A binder at this site had to satisfy exposed carboxylates, which are costly to strip of water without a polar partner, while also covering the aromatic and aliphatic side chains among them. The target was the superoxide reductase-like (SORL) domain of a desulfoferrodoxin from Clostridia, and the binder was an antibody Fv. All structures were modelled, so every binding effect here is a prediction rather than a measurement.

Target sequence: MLPSLSALFGVPIEKLLAGNLPTSFLEGNMKKSKYFICPHCGNLTLTTGDASITCCGRSLEPMTAKKAEESEKFHVEVIENDWFLTTDHPMEKENYISFVAFATGDKVQLYKQYPEWDLQLRIPKRGHGTLFWYSTTKGFFYQYL

Starting design: VH: QVQLVQSGAEVKKPGSSVKVSCKASGGTLSDTRVSWVRQAPGQGLEWMGWIRPITGSTNYAQKFQGRVIITADESSNTAYMELNSLKSEDTAVYYCAKKNYELGEPEGRQKFGGGEIWGQGTMVTVSS VL: DIVLTQTPLSLPVSLGDQASISCRSSQSSVGSWGNPRLHWYLQKPGQSPKLLIYKISNRASGVPDRFSGSGSGTDFTLKISRVEAEDLGVYFCSQTNYYRRPTFGAGTKLELK

Predicted structure:
Amino acid sequence: MLPSLSALFGVPIEKLLAGNLPTSFLEGNMKKSKYFICPHCGNLTLTTGDASITCCGRSLEPMTAKKAEESEKFHVEVIENDWFLTTDHPMEKENYISFVAFATGDKVQLYKQYPEWDLQLRIPKRGHGTLFWYSTTKGFFYQYL
Amino acid sequence: QVQLVQSGAEVKKPGSSVKVSCKASGGTLSDTRVSWVRQAPGQGLEWMGWIRPITGSTNYAQKFQGRVIITADESSNTAYMELNSLKSEDTAVYYCAKKNYELGEPEGRQKFGGGEIWGQGTMVTVSS
Amino acid sequence: DIVLTQTPLSLPVSLGDQASISCRSSQSSVGSWGNPRLHWYLQKPGQSPKLLIYKISNRASGVPDRFSGSGSGTDFTLKISRVEAEDLGVYFCSQTNYYRRPTFGAGTKLELK
């Protein structure tokens, strides 16, 4: 039981047993997850709360998402019970969206993207939430779905 | 490589309708939007609209709003363009077109192959 | 919709000439992410249009390097360094705007003097 809870919430077992839980754990909202990108290797790390993250010998800071302007938003269509998402952003070797995440209260759906892929995503429509994405040239953005 | 084969030429009376088909072979129609473009004799190219077959969503040029219906049938790998209330000015060659994709990496994903695929065109003549 | 204005509408040449065709858009043909949206097509007599240049300056598959595209903002140019007989036909600039909705210029007919 306790190890399963630790793995599920990403909290060390000793903190769970000690009753010293991070504030984000008590809020229970995956829309408030933290996202980190290593500038050297591009490794993506997602945390459910505050954490110290090191990658390639460097301490990372969580990214702050900018609210997308209307001309920057993903185009959203509904197909059956899914969101179908497209974007005008390039998907080129040195200028692409490296991931898309859709966060709701209890779930984050993460979609790793690659250069030269056409970016078209079909995401299960299970309530409203926040769509996040990272542009390798323009930074971290969000929009509400 | 995908090929787009269109239905044959048609002669129509003013006020009637025409439905042109565009069948993909050697690949899937649904991987990108399918556009319809027409060209009146001696004239330039005129975009009419597109369909995204996977969603069924369409976008029509303002000029054709209310007269054009673009559909797609994924099971037959065919897109259709229907133009209603035909006038003599609608006499033109009608083309379907889509981007050409090829397989890339990681295995199974597709990327733009640097070209487009156009159907051979369908002549529609509207005469009284 | 974005209006594309091509000049000249007719361009008489001799084989071996350099040719230059202009396309001016009514709005920027570069998207909010800096993505180029301007393309060029060639239509030879009796044929479907063929993509020649995409995203301002990228040659489509099989297009010879005597074709080049350039430009920024609202002003774009297609150049042919040495015109060959197979290059004769009508050239169209095209743009994709919001949701990749193309519009076309009126065309430039490249023809022998």

HC and LC mark the binder's heavy and light chains, with residues numbered sequentially along each chain rather than by an antibody scheme. Each step applied one or more swaps to the incumbent, the best design up to that point.

After HC R52M, the binder was predicted to bind more loosely than the starting design. In CDR-H2, the arginine had formed a salt bridge with target E77 and lain against target F84. The variant could not be placed reliably. Methionine offers a long nonpolar chain but no charge, so losing the ion pair was a plausible cause.

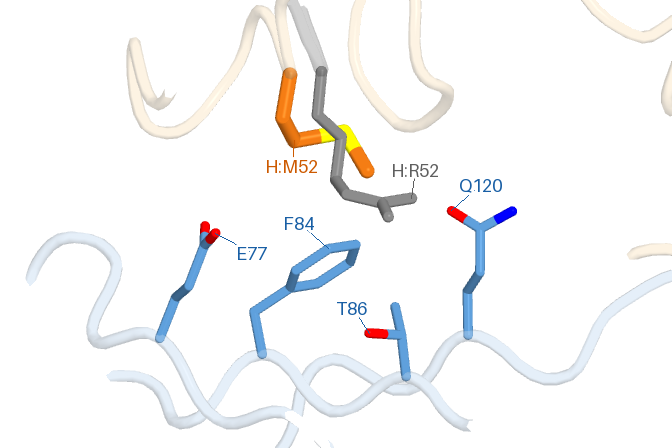
HC R52M, with the old side chain in gray, the new one in orange, and target E77, F84, T86 and Q120 in blue. Only one of the repeated predictions is pictured each time, with dashes for its possible hydrogen bonds; some don't hold up in repeat predictions, and the text doesn't count them.

For HC D31Y+Y101G+P106E, binding was expected to be about level with the incumbent's. In CDR-H1, HC Y31 traded a backbone hydrogen bond to target Q120 for packing on target F84 and a hydrogen bond to target R122. In CDR-H3, the glycine gave up the tyrosine's hydrogen bond and packing with target D118, and the glutamate lost the proline's contact with target Y114 and W117. The pose shifted: HC Q110 paired backbones with target D118, HC I54 and T55 left target F84, and HC E105 lost its backbone hydrogen bond to target W117. Gains and losses may have cancelled, and the starting design stayed.

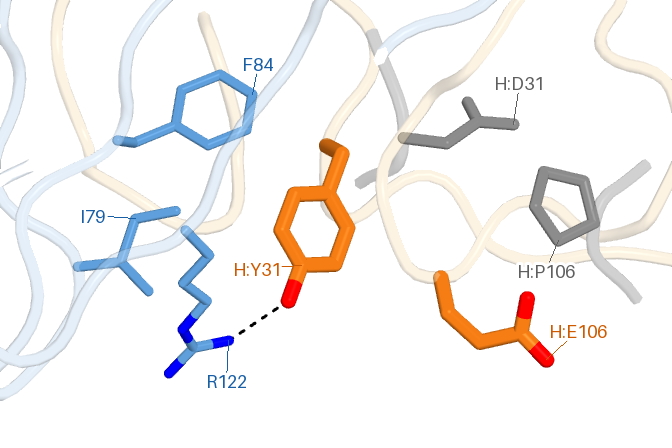
HC D31Y+P106E with target I79, F84 and R122, the old binder laid onto the new pose.

Per the model, HC R52N+E105T+R109N moved binding downward. The swaps removed the arginine paired with target E77 and altered CDR-H3 where it met target W117, through the backbone bond of HC E105 and the packing of HC R109. No dependable pose emerged. The result fitted a need for charge at HC 52, though the swaps could not be judged separately.

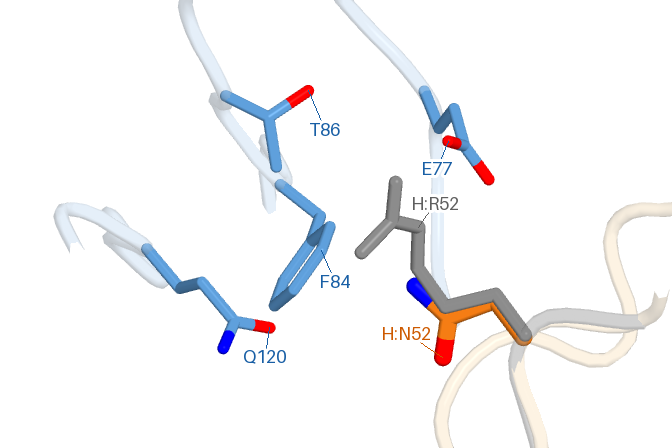
HC R52N laid onto the earlier design's pose, with target E77, F84, T86 and Q120.

HC R52N+R109A + LC R37I left the design a weaker predicted binder, with an uncertain pose. The HC arginines had engaged target E77, F84 and W117, while LC R37 in CDR-L1 had formed a salt bridge with target D88. Shedding so much positive charge probably suited this acidic surface poorly.

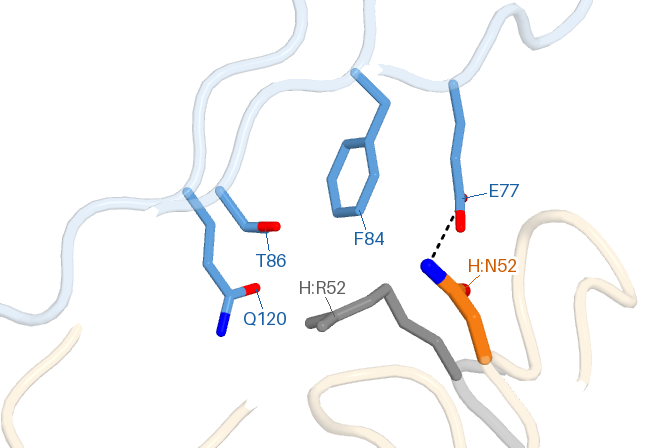
HC R52N beside target E77, F84, T86 and Q120.

Relative to the incumbent, HC R109V made the design a poorer binder in the model. The arginine had rested on target W117, and its long chain and flat cationic tip are well suited to an indole ring. Short, branched valine may have lacked the reach, although there was no trustworthy pose to confirm it.

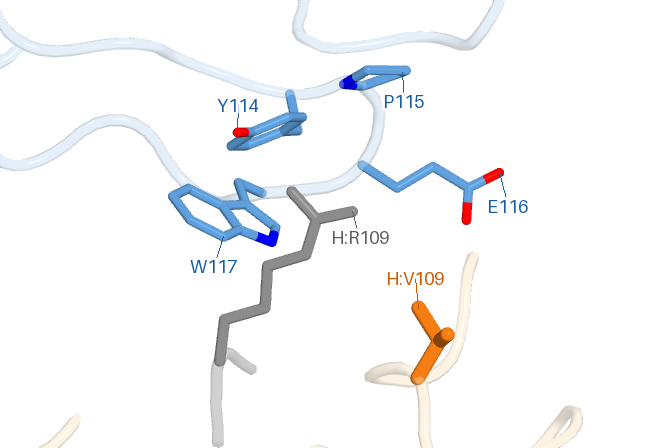
HC R109V laid onto the earlier design's pose, with target Y114, P115, E116 and W117.

After HC T55P, the binder was expected to hold the target less tightly. This CDR-H2 threonine had hydrogen-bonded to target E77 and packed against both it and target F84. Proline lacks the hydroxyl and restricts the backbone, either of which could explain why the model found no settled placement.

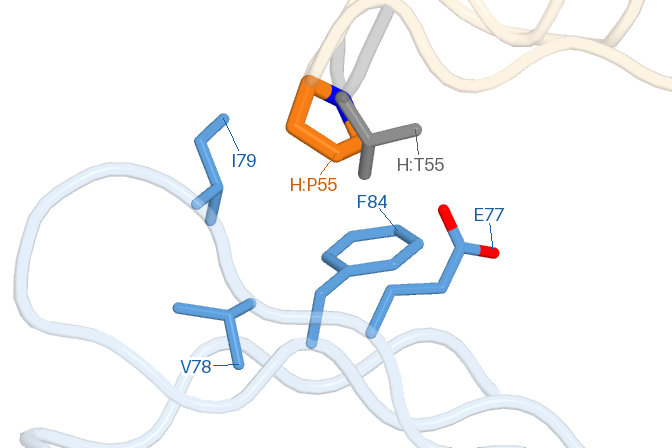
HC T55P laid onto the earlier design's pose, with target E77, V78, I79 and F84.

For HC Y101G + LC S32A+N35S, computed binding was weaker than the incumbent's, and the pose was unresolved. HC Y101 had engaged target D118. In CDR-L1, LC S32 and N35 had hydrogen-bonded to the backbones of target S71 and D88, and packed on target S71 and P90, respectively. Since HC Y101G had been tolerated in other company, the LC swaps were suspects, but none was isolated.

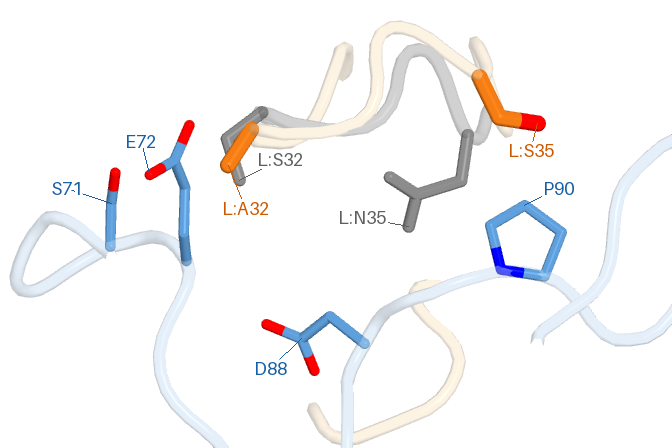
LC S32A+N35S beside target S71, E72, D88 and P90.

Per the model, LC P102I moved binding upward, and the variant became the incumbent. Neither residue at this CDR-L3 position touched the target steadily. Nearby, however, LC Y98 came to rest on target S71 and LC R100 on target H75. Lost were the backbone bond from HC E105 to target W117, the packing of HC P106 on target Y114, and the salt bridge from LC K55 to target E92. Replacing proline may have let CDR-L3 settle closer to the target.

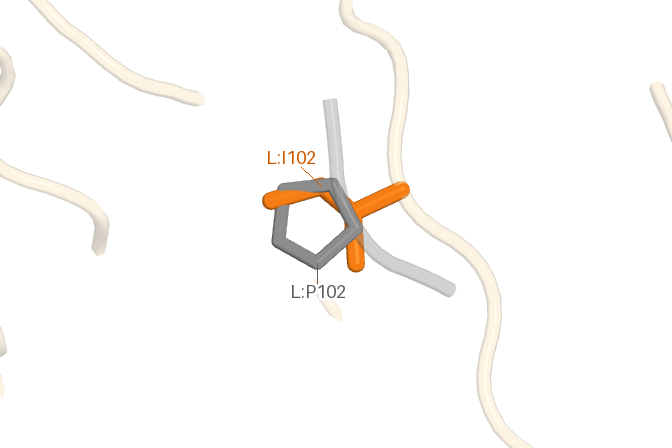
LC P102I, with no target residue near enough to be drawn.

HC Q110V left the design a much stronger predicted binder, and was carried forward with LC P102I. The CDR-H3 glutamine had only grazed target W117 and D118, whereas the valine made a backbone-to-backbone hydrogen bond with target D118. HC R52 and S57 also gained packing on target E77, as did LC N35 on target D88. Valine favors an extended backbone, so it may have helped by shaping the loop.

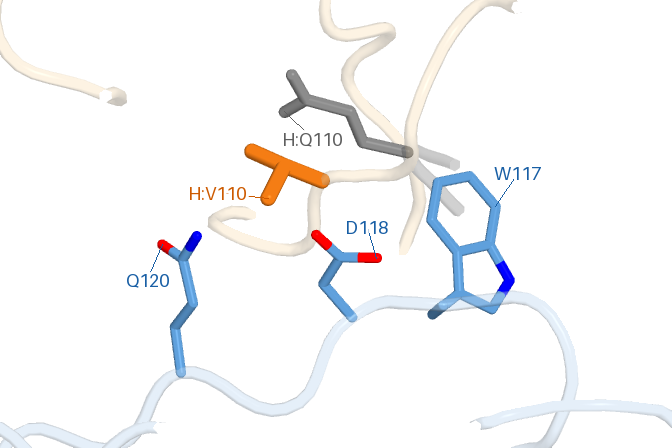
HC Q110V beside target W117, D118 and Q120.

Relative to the new incumbent, HC I54T+K111N + LC N35L made the design a far poorer binder in the model. HC I54 had packed on target I79, HC K111 on target W117, and LC N35 on target D88 and P90. The swaps trimmed nonpolar surface at the HC positions and put a hydrocarbon side chain where a polar one had met an aspartate. Any of these could have hurt, and the variant gave no reliable structure to decide among them.

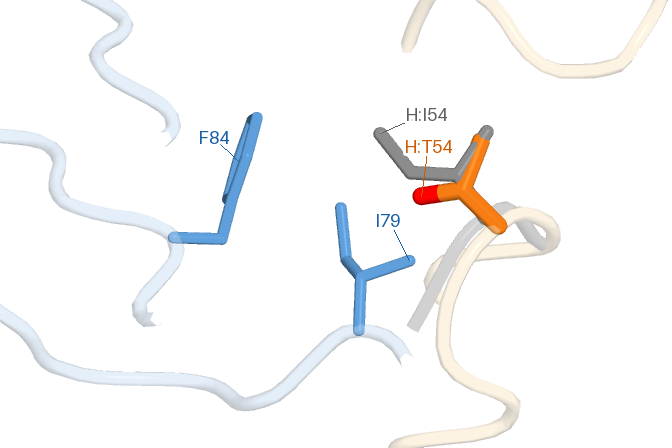
HC I54T laid onto the earlier design's pose, with target I79 and F84.

After LC S32A, the binder was predicted to bind much as before, and the incumbent was retained. Alanine lost the serine's hydrogen bond to target S71 but still packed against that residue. The hydroxyl apparently added little in this background, perhaps because water could take its place.

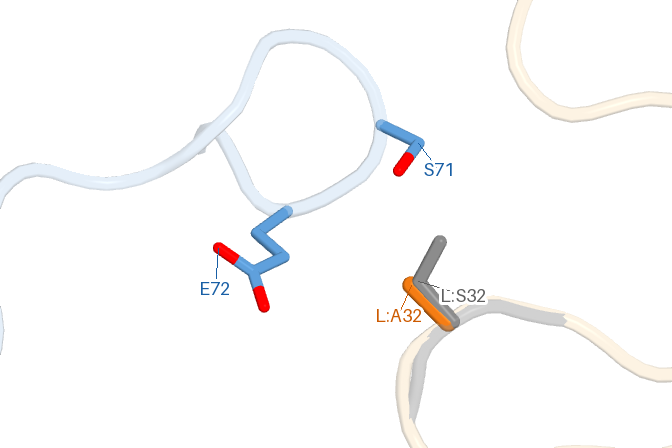
LC S32A beside target S71 and E72.

For LC R100A, binding was expected to fall below the incumbent's. By this stage the CDR-L3 arginine lay against target H75, hydrogen-bonded to target T86 and formed a salt bridge with target D88. Alanine kept none of this, and HC S57 also lost its packing on target E77. Both length and charge probably mattered.

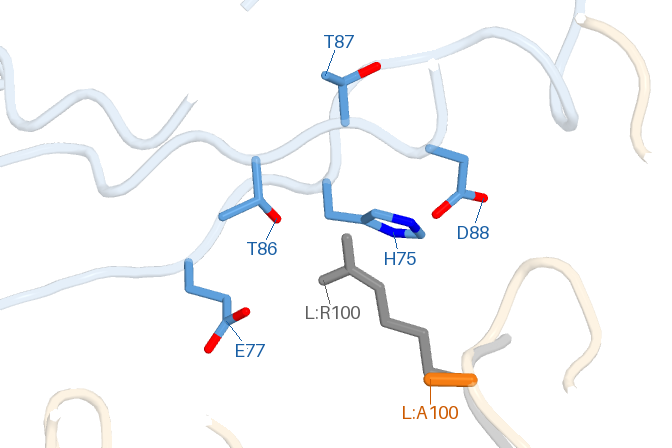
LC R100A beside target H75, E77, T86 and D88.

Per the model, HC T55M+K111F + LC R100Q moved binding sharply downward. The swaps removed the hydroxyl that bonded to target E77, replaced the lysine lying on target W117 with a rigid ring, and neutralized the partner of target D88. The variant's placement was too uncertain to interpret, but the result agreed with the earlier steps at HC 55 and LC 100.

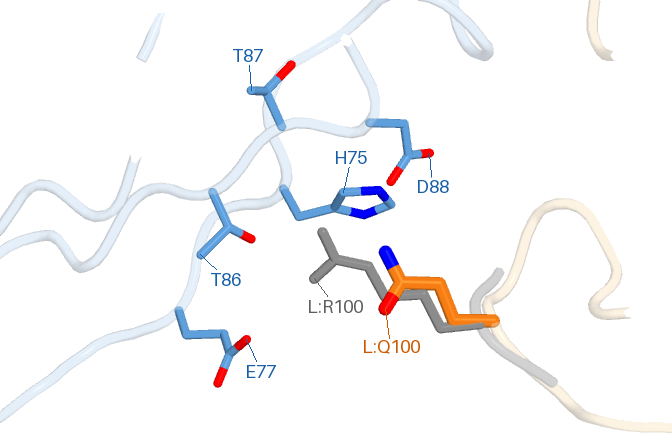
LC R100Q laid onto the earlier design's pose, with target H75, E77, T86 and D88.

HC D31Y+G104N+E107I left the design a stronger predicted binder, and it became the incumbent. HC D31 had scarcely reached target Q120, whereas the tyrosine packed on target I79 and F84 and hydrogen-bonded to target R122. In CDR-H3, HC N104 and I107 both lay against target W117, which the glycine had only brushed and the glutamate had not steadily contacted. Fuller coverage of these nonpolar patches was a likely reason, though no single swap could be credited.

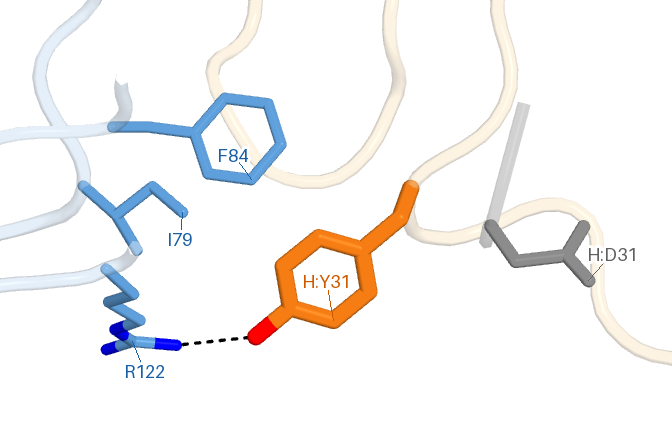
HC D31Y beside target I79, F84 and R122.

That design was the best overall. It carried HC D31Y+G104N+E107I+Q110V + LC P102I, had a confidently modelled interface, and was predicted to bind far better than the start.

Final design: VH: QVQLVQSGAEVKKPGSSVKVSCKASGGTLSYTRVSWVRQAPGQGLEWMGWIRPITGSTNYAQKFQGRVIITADESSNTAYMELNSLKSEDTAVYYCAKKNYELNEPIGRVKFGGGEIWGQGTMVTVSS VL: DIVLTQTPLSLPVSLGDQASISCRSSQSSVGSWGNPRLHWYLQKPGQSPKLLIYKISNRASGVPDRFSGSGSGTDFTLKISRVEAEDLGVYFCSQTNYYRRITFGAGTKLELK

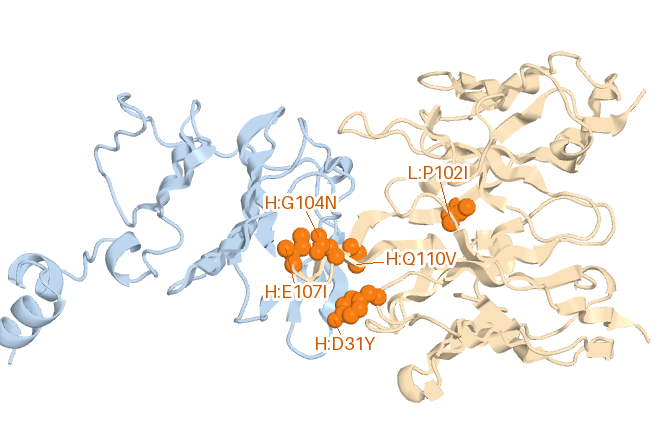
The whole final complex, with the target in pale blue, the binder in pale orange and the side chains that differ from the start as orange spheres.

Overall, the predictions favored charged and polar partners for the target's acids: arginine at HC 52 and hydroxyls at HC 55 and 57 around target E77, and arginine at LC 100 for target D88. They favored covering target I79 and F84 with HC Y31, I54 and T55, and surrounding target W117 with the long chains of HC R109 and K111, joined by HC N104 and I107. LC W33 packed broadly on target E72, D88, H89, K138 and F141, and LC Y98 on target E70, S71 and H75, but like HC S57 they were never swapped. Branched nonpolar residues were favored at HC 110 and LC 102, apparently for loop shape, while LC 32 accepted serine or alanine. The swaps to avoid, by these predictions, were removing the arginines at HC 52, HC 109 or LC 100 and placing proline at HC 55. Changes at HC 54, HC 111, LC 35 and LC 37 also called for caution, though they were tried only in combination.